Designing a minibinder against an AraC-like ligand binding domain protein

The target is an AraC-like ligand binding domain protein from Vibrio sp. THAF190c.

Target sequence: MLLNNAQFYAVGNRGGVEVLIADFASHKFDAHWHETWSIGAVITGAHDNSPKGNGDGVVTSGQVSLLAPGEVHAGKVLGSDNCKYVMFYVQETELSKAFEQFGQRVPLISHMTVNSPELHQELVQCAMQLAEPSSTMFDIDVCWTRCMGLLVERLSQIVIVDDLSPKVEDFRNL

Starting binder sequence: SERKRRRYFQELIILIANLFGMDVEEVVRAFMELRESAESMLSAFEALVRRLAEEAGGSVSPENVEKMLELIREMLGS

Folding the sequences together gives this model.
Amino acid sequence: MLLNNAQFYAVGNRGGVEVLIADFASHKFDAHWHETWSIGAVITGAHDNSPKGNGDGVVTSGQVSLLAPGEVHAGKVLGSDNCKYVMFYVQETELSKAFEQFGQRVPLISHMTVNSPELHQELVQCAMQLAEPSSTMFDIDVCWTRCMGLLVERLSQIVIVDDLSPKVEDFRNL
Amino acid sequence: SERKRRRYFQELIILIANLFGMDVEEVVRAFMELRESAESMLSAFEALVRRLAEEAGGSVSPENVEKMLELIREMLGS
Repeated sequence: MLLNNAQFYAVGNRGGVEVLIADFASHKFDAHWHETWSIGAVITGAHDNSPKGNGDGVVTSGQVSLLAPGEVHAGKVLGSDNCKYVMFYVQETELSKAFEQFGQRVPLISHMTVNSPELHQELVQCAMQLAEPSSTMFDIDVCWTRCMGLLVERLSQIVIVDDLSPKVEDFRNL
Repeated sequence: SERKRRRYFQELIILIANLFGMDVEEVVRAFMELRESAESMLSAFEALVRRLAEEAGGSVSPENVEKMLELIREMLGS
């Protein structure tokens, strides 16, 4: 029997971050939008987050999806098996705060799919850490900060690709 | 790699700042002071955490201090 299952977790004392751990069989979400960033990691299966369900927004196992606040999207499980994924809903101010701690700004993007095994793994591990009853605020802070470090690194690579590279020497000797 | 090492430095600074309730800039200044006499980045971070823990006078749990020291060794020890 295939079941739809969803569990929500607050990220420690970070009131602007929530995590969904989802396992959906043949579920469809109509087109909608959120005031939060949506950062998803697909564990098994696939879904299409495009607003029309036309295949433009397919995210598969091992991939990470990013949707900016206000970006219209839907959700459609693809294939015959469940789509298992984690989704981080991050308020705009909270993501900006995290990026600023790394000396960066959140780039101006609407949506994208990211192929980063390291970021994918860390997002899934962070979500599972939140689900562990014995997790401390320190444990959660570590996994969140590592997720943000990888996200900042990955998005900085994408933004820089068309422009002059920033100097790396500022951090080399530390 | 250099990118990974730079990311680890930034993550550790942020985590130490969060653990001890400090600004990132305060933690960086304290780190740089200790780095001048330290043998390595790893030993400088360990010295920093031990000093901040002592200054905190028990307001930060010894368990979390030890977890931080273990994390430093894991991230910088290879």

Every structure and outcome here comes from computer prediction, and none from a laboratory measurement.

What happens if the binder's first helix takes two edits, Arg6 to Gln and Glu11 to Phe? The mutant ranks worse than the parent sequence, the best design so far, and is set aside. Position 6 only grazes the target, but Glu11 lies against the target's Phe102, Thr145 and Arg146. Phe11 loses Phe102, and binder Arg7 comes away from target Gly149 and Leu150. The ring may fit poorly, though the two edits cannot be separated.

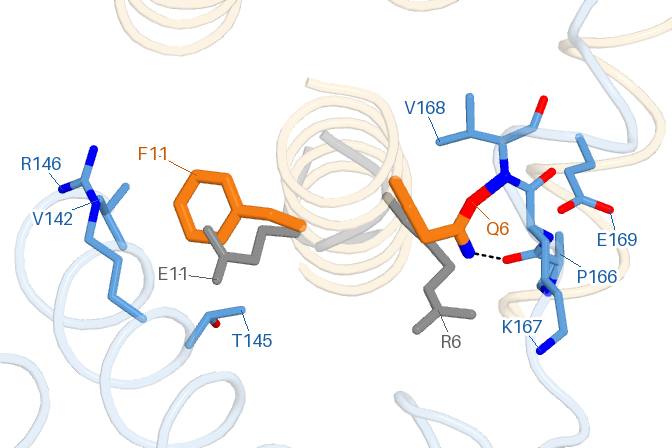
Glu11 to Phe and Arg6 to Gln near target Thr145, Arg146, Val168 and Glu169, with old side chains gray, new ones orange and target residues blue. Dashes in these pictures mark polar contacts in a single prediction; a bond that most other predictions lack is treated as absent in the text.

How about Glu11 to Asp alone? This is predicted to destabilize the complex greatly. Asp keeps the charge but is a carbon shorter, and it packs only on target Thr145, leaving Phe102 and Arg146. Binder Arg7 also loses some packing. Drawing the carboxylate closer to the helix probably leaves too little nonpolar chain to cover this surface.

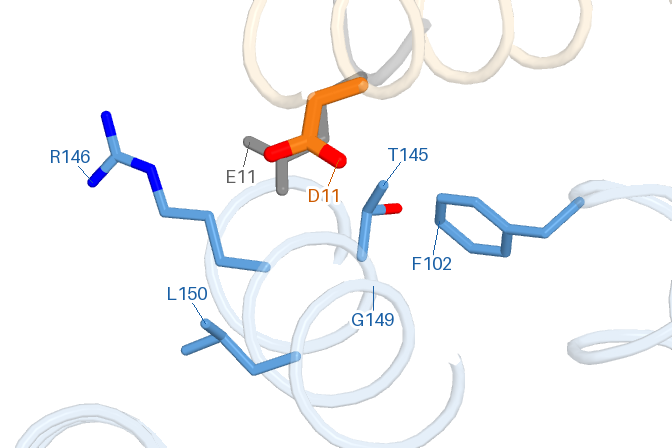
Glu11 to Asp, with target Phe102, Thr145 and Arg146.

One helical turn along, what does Ile14 to Tyr do? Predicted binding is weaker. The binder's Ile14 nestles against target Gln101, Phe102 and Thr145, whereas Tyr reaches only Gln101, and binder Asn18 stops packing on target Asp141. A long, flat ring seems unable to sit where the compact, branched side chain does.

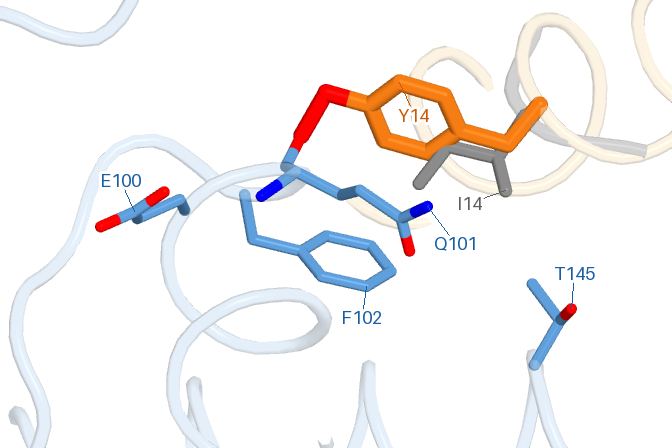
Ile14 to Tyr, with target Gln101, Phe102 and Thr145.

And Ile14 to Thr, together with Glu2 to Arg? The pair is predicted to be highly damaging. Thr14 keeps target Gln101 and Thr145 but loses Phe102, and brings a hydroxyl to a spot that held hydrocarbon. Reversing the charge at binder position 2 removes a salt bridge to target Arg172. Either loss could account for the result.

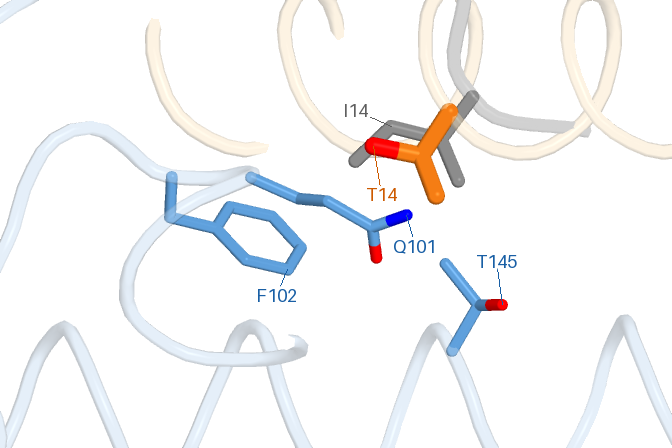
Ile14 to Thr, with target Gln101, Phe102 and Thr145.

Where does Glu11 to His rank? Far below the parent sequence. His11 touches the same target residues as Glu, namely Phe102, Thr145 and Arg146, so its own partners do not explain the drop. One turn away, however, binder Arg7 loses its packing on target Gly149, Leu150 and Glu153. As with Phe, a ring here may unsettle its neighbor.

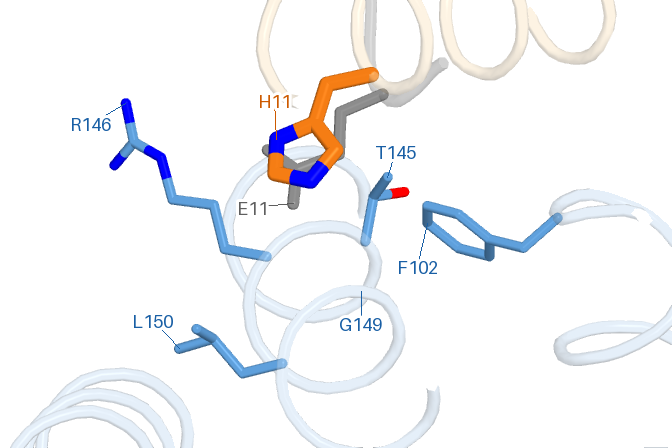
Glu11 to His, with target Phe102, Thr145, Arg146, Gly149 and Leu150.

What follows from Leu19 to Asp with Met41 to Phe? The mutant is predicted to be strongly deleterious. On the binder's third helix, Phe41 packs on target Leu174, which Met only brushes. Meanwhile Asp19 replaces a nonpolar side chain near target Phe138 and puts a negative charge beside target Asp141. Binder Asn18 loses its hydrogen bond to that aspartate, and binder Asn64 leaves Phe138. Repulsion is a plausible cause, though it is not tested alone.

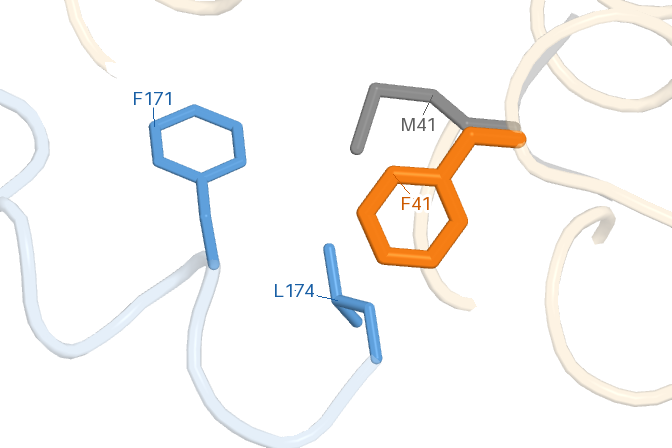
Met41 to Phe, with target Phe171 and Leu174.

Suppose Glu2 to Arg, Leu15 to Gly and Asn18 to Asp come together? The mutant ranks much worse, and no reliable bound arrangement emerges, so only the old contacts can guide us. In the parent sequence, Glu2 pairs with target Arg172, Leu15 covers target Asp141, Val142 and Thr145, and Asn18 hydrogen-bonds to Asp141. Gly removes a side chain and tends to loosen helices, while both new charges could face like charges. Any of these might contribute.

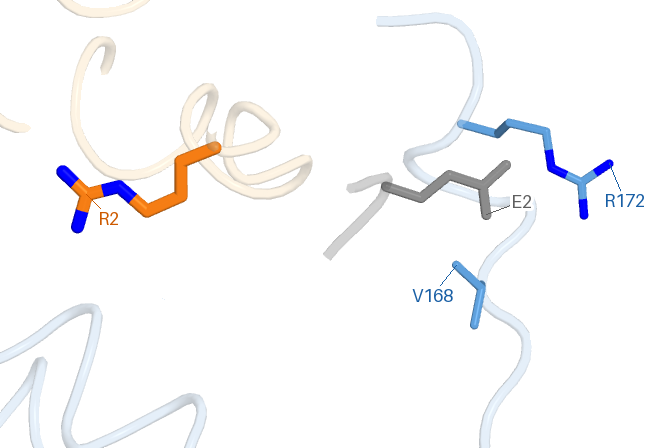
Glu2 to Arg near target Val168 and Arg172, with the mutant laid onto the parent sequence's pose.

What is the effect of Arg7 to Gln? Predicted binding is much weaker. The binder's Arg7 forms salt bridges with target Glu118 and Glu153 while its long stem lies along Gly149, Leu150 and Glu153. Gln, shorter and neutral, offers only a hydrogen bond to the Gly149 backbone. Binder Arg3 and Lys4 pick up salt bridges to the two glutamates, yet apparently cannot replace a residue that supplies both charge and packing.

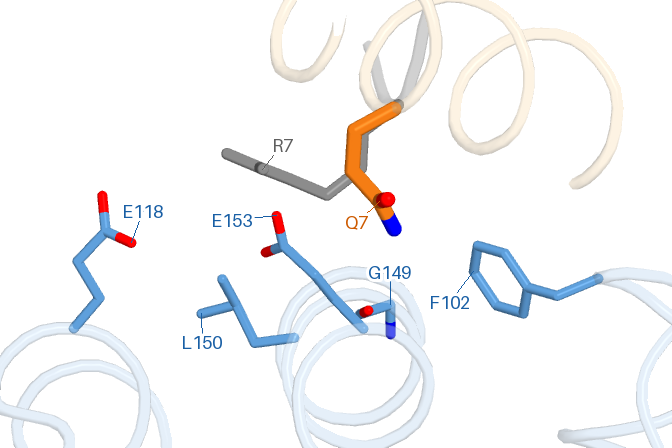
Arg7 to Gln, with target Glu118, Gly149, Leu150 and Glu153.

How does Glu11 to Gln fare? It is predicted to stabilize the complex, and this mutant becomes the parent sequence. Gln has the length of Glu without the charge. It still packs on target Phe102 and Thr145, reaches Gly149, and hydrogen-bonds to the backbone at Thr145 and Arg146. An amide can donate hydrogen bonds where a carboxylate cannot, and probably costs less to bury. Target Arg146 also gains a salt bridge with binder Glu74.

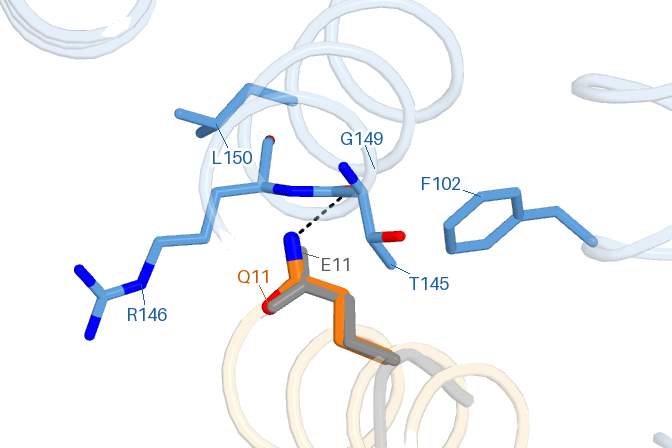
Glu11 to Gln, with target Phe102, Thr145, Arg146 and Gly149.

What of Glu25 to Trp, Lys67 to Val and Glu74 to Tyr? Together they are predicted to be very damaging, and the binder's placement becomes too uncertain to read. In the parent sequence, Glu25 has no lasting partner, but on the fourth helix Lys67 lies on target Phe138 and pairs with Asp139, while Glu74 pairs with target Arg146. Losing those salt bridges may matter, although no single edit can be blamed.

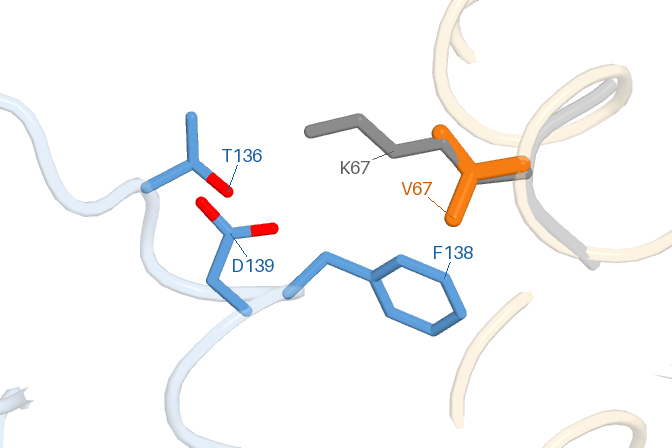
Lys67 to Val, with target Thr136, Phe138 and Asp139.

How do Ile14 to Val, Met41 to Val and Met68 to Leu compare? The combination is predicted to be beneficial, and all three edits carry forward. Val14 keeps target Gln101, Phe102 and Thr145 with a smaller side chain, Leu68 stays on target Phe138, and Val41 gives up target Leu174. Binder Asn18 switches its hydrogen bond from target Asp141 to Gln101, which binder Val24 now touches too. The helices may settle more snugly against Gln101, but the credit belongs to the set.

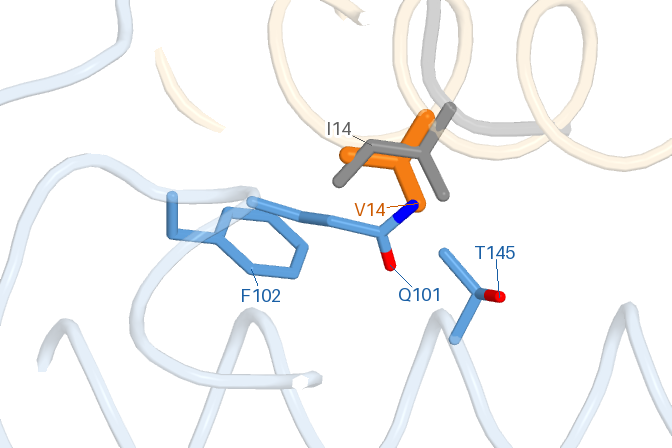
Ile14 to Val, with target Gln101, Phe102 and Thr145.

What does Arg7 to His do to this parent sequence? It is predicted to destabilize the complex severely. His7 touches only target Gly149, with no salt bridge to Glu118 or Glu153, and binder Gln11 loses its hydrogen bond to the target's Arg146 backbone. Short and mostly uncharged at neutral pH, His seems to lack what these glutamates need.

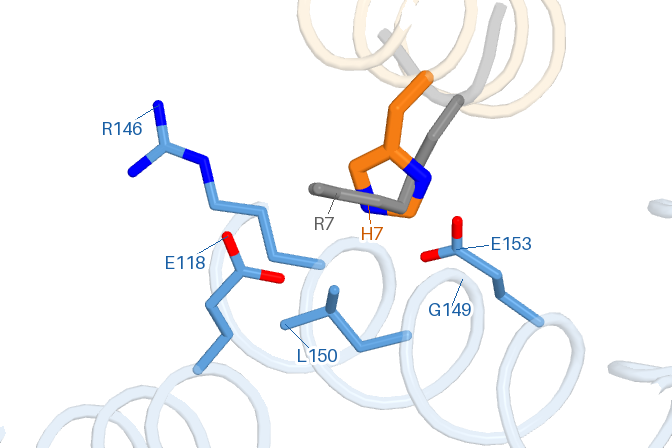
Arg7 to His, with target Glu118, Gly149, Leu150 and Glu153.

And Lys4 to Arg, close by? The edit is predicted to be neutral and is not kept. The binder's Lys4 only skims target Glu118, and Arg4 merely skims Glu118 and Glu153. Exchanging one positive side chain for another at the rim seems to matter little when neither engages firmly.

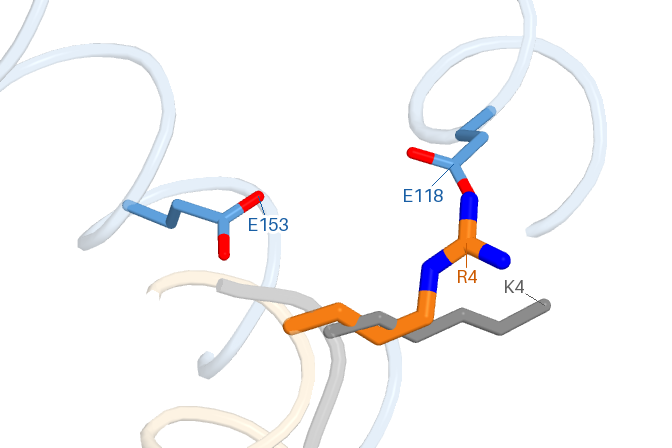
Lys4 to Arg, with target Glu118 and Glu153.

What if Arg7 to Gln is paired with Asn18 to Phe? Predicted binding falls sharply, and the binder shifts on the target. Gln7 hydrogen-bonds to target Glu153 but makes no salt bridges. Phe18 trades a hydrogen bond to target Gln101 for packing on target Arg14 and Asp141, while binder Gln11 loses its hold. Since Gln7 ranks poorly by itself in an earlier parent sequence, this says little about Phe18.

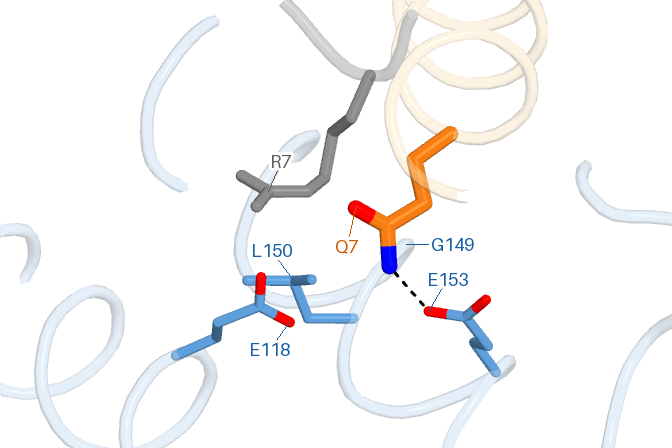
Arg7 to Gln, with target Glu118, Gly149, Leu150 and Glu153.

How does the complex respond to Leu19 to Phe and Leu71 to Gln? The mutant ranks far worse. Both positions keep their target partners, Phe138 for 19 and Val142 for 71, so the local contacts offer little explanation. A bulkier ring or a polar amide might disturb this nonpolar patch. Farther off, binder Arg3 and Arg7 both lose packing on target Glu153.

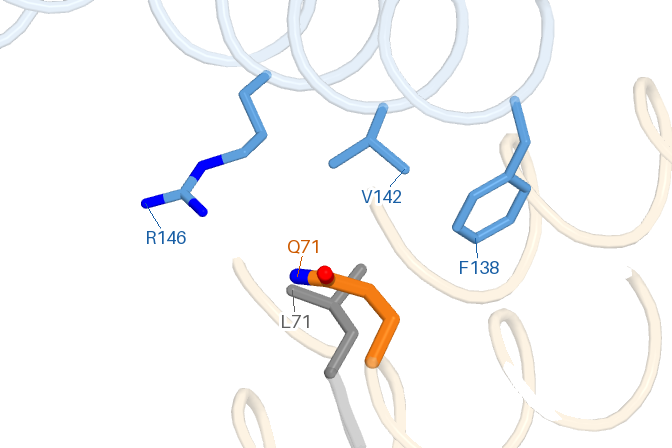
Leu71 to Gln, with target Phe138, Val142 and Arg146.

What comes of Gln10 to Met with Gln11 to Val? The pair is predicted to be advantageous and gives the new parent sequence. Met10 lies against target Phe102 and Phe171 as Gln does, but its nonpolar side chain should suit those rings better. Val11 gives up the backbone hydrogen bond and packs on target Phe102 and Arg146, while binder Asn18 regains its bond to target Asp141. Neither edit is isolated, but position 11 evidently need not be polar.

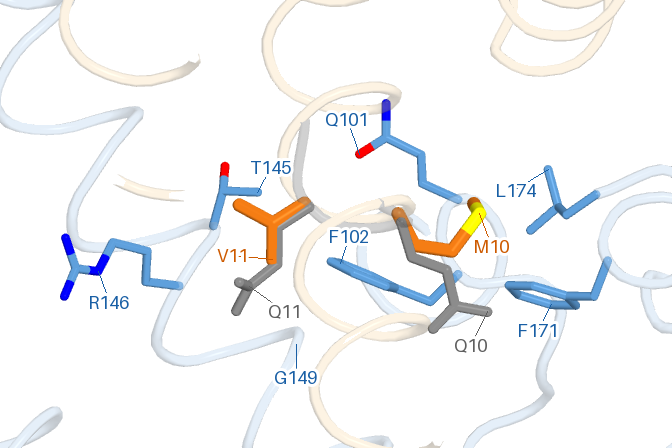
Gln10 to Met and Gln11 to Val, with target Phe102, Arg146 and Phe171.

What about Arg7 to Tyr, Val11 to Tyr and Lys67 to Trp? These are predicted to be strongly deleterious, and the binder moves. Each ring finds target surface: Tyr7 at Gly149 and Glu153, Tyr11 at Phe102, Thr145 and Arg146, and Trp67 at Phe138 and Val142. But the salt bridges from positions 7 and 67 vanish, and binder Val14 and Leu15 lose part of their packing. Added bulk apparently cannot make up for those losses.

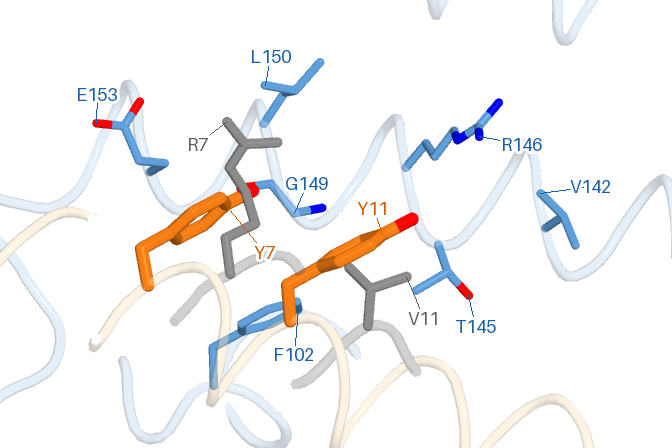
Arg7 to Tyr and Val11 to Tyr, with target Phe102, Thr145, Arg146, Gly149 and Glu153.

On the binder's second helix, what do Glu25 to Asp, Val27 to Thr and Val28 to Leu change? They are predicted to be tolerated, ranking about level with the parent sequence, which stays. Positions 27 and 28 have no persistent target contact before or after. Asp25 loses the salt bridge that Glu25 now makes to target Lys167, suggesting that this peripheral pairing contributes little.

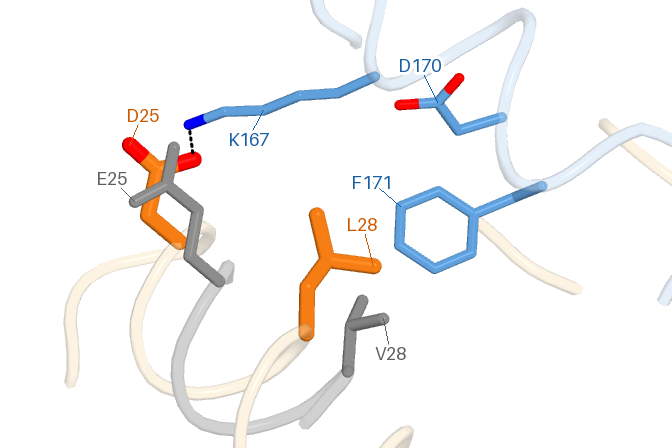
Glu25 to Asp and Val28 to Leu, with target Lys167, Asp170 and Phe171.

The best design overall ranks far better than the start, and its interface is predicted with confidence. It carries Gln10 to Met, Glu11 to Val by way of Gln, Ile14 to Val, Met41 to Val and Met68 to Leu.

Final binder sequence: SERKRRRYFMVLIVLIANLFGMDVEEVVRAFMELRESAESVLSAFEALVRRLAEEAGGSVSPENVEKLLELIREMLGS

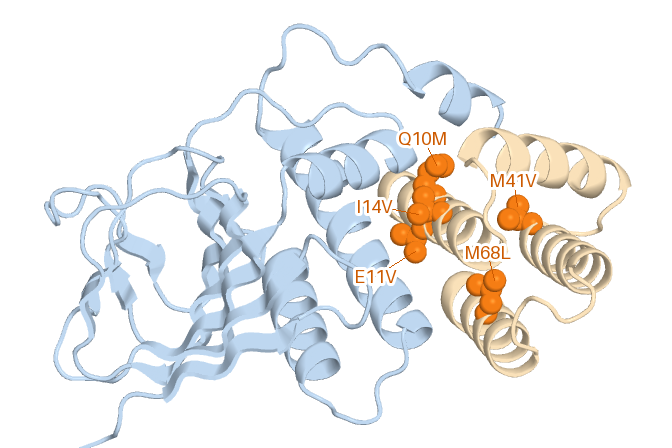
The whole final complex, with the target pale blue, the binder pale orange and side chains that differ from the start as orange spheres.

So what does this target want from a binder? The predictions favor an interface carried mainly by the first helix, with Arg7 reaching target Glu118 and Glu153 and lying across Gly149 and Leu150. Around target Phe102, they favor modest, uncharged side chains: Met at binder position 10, Val or Gln at 11, and a compact nonpolar residue such as Val at 14. The best design also keeps Leu15 against target Asp141, Val142 and Thr145, and Asn18 hydrogen-bonded to target Gln101 and Asp141. Binder Leu19, Leu68 and Leu71 cover target Phe138 and Val142, with Lys67 pairing with target Asp139, though the evidence for these positions comes only from combined edits.

The predictions argue against replacing Arg7, against rings at binder positions 11 and 14, and against an acid at 11. Less firmly, they disfavor negative charge beside target Asp141 and polar residues at 14 or 71. Conservative edits at binder positions 4, 25, 27 and 28 make little predicted difference.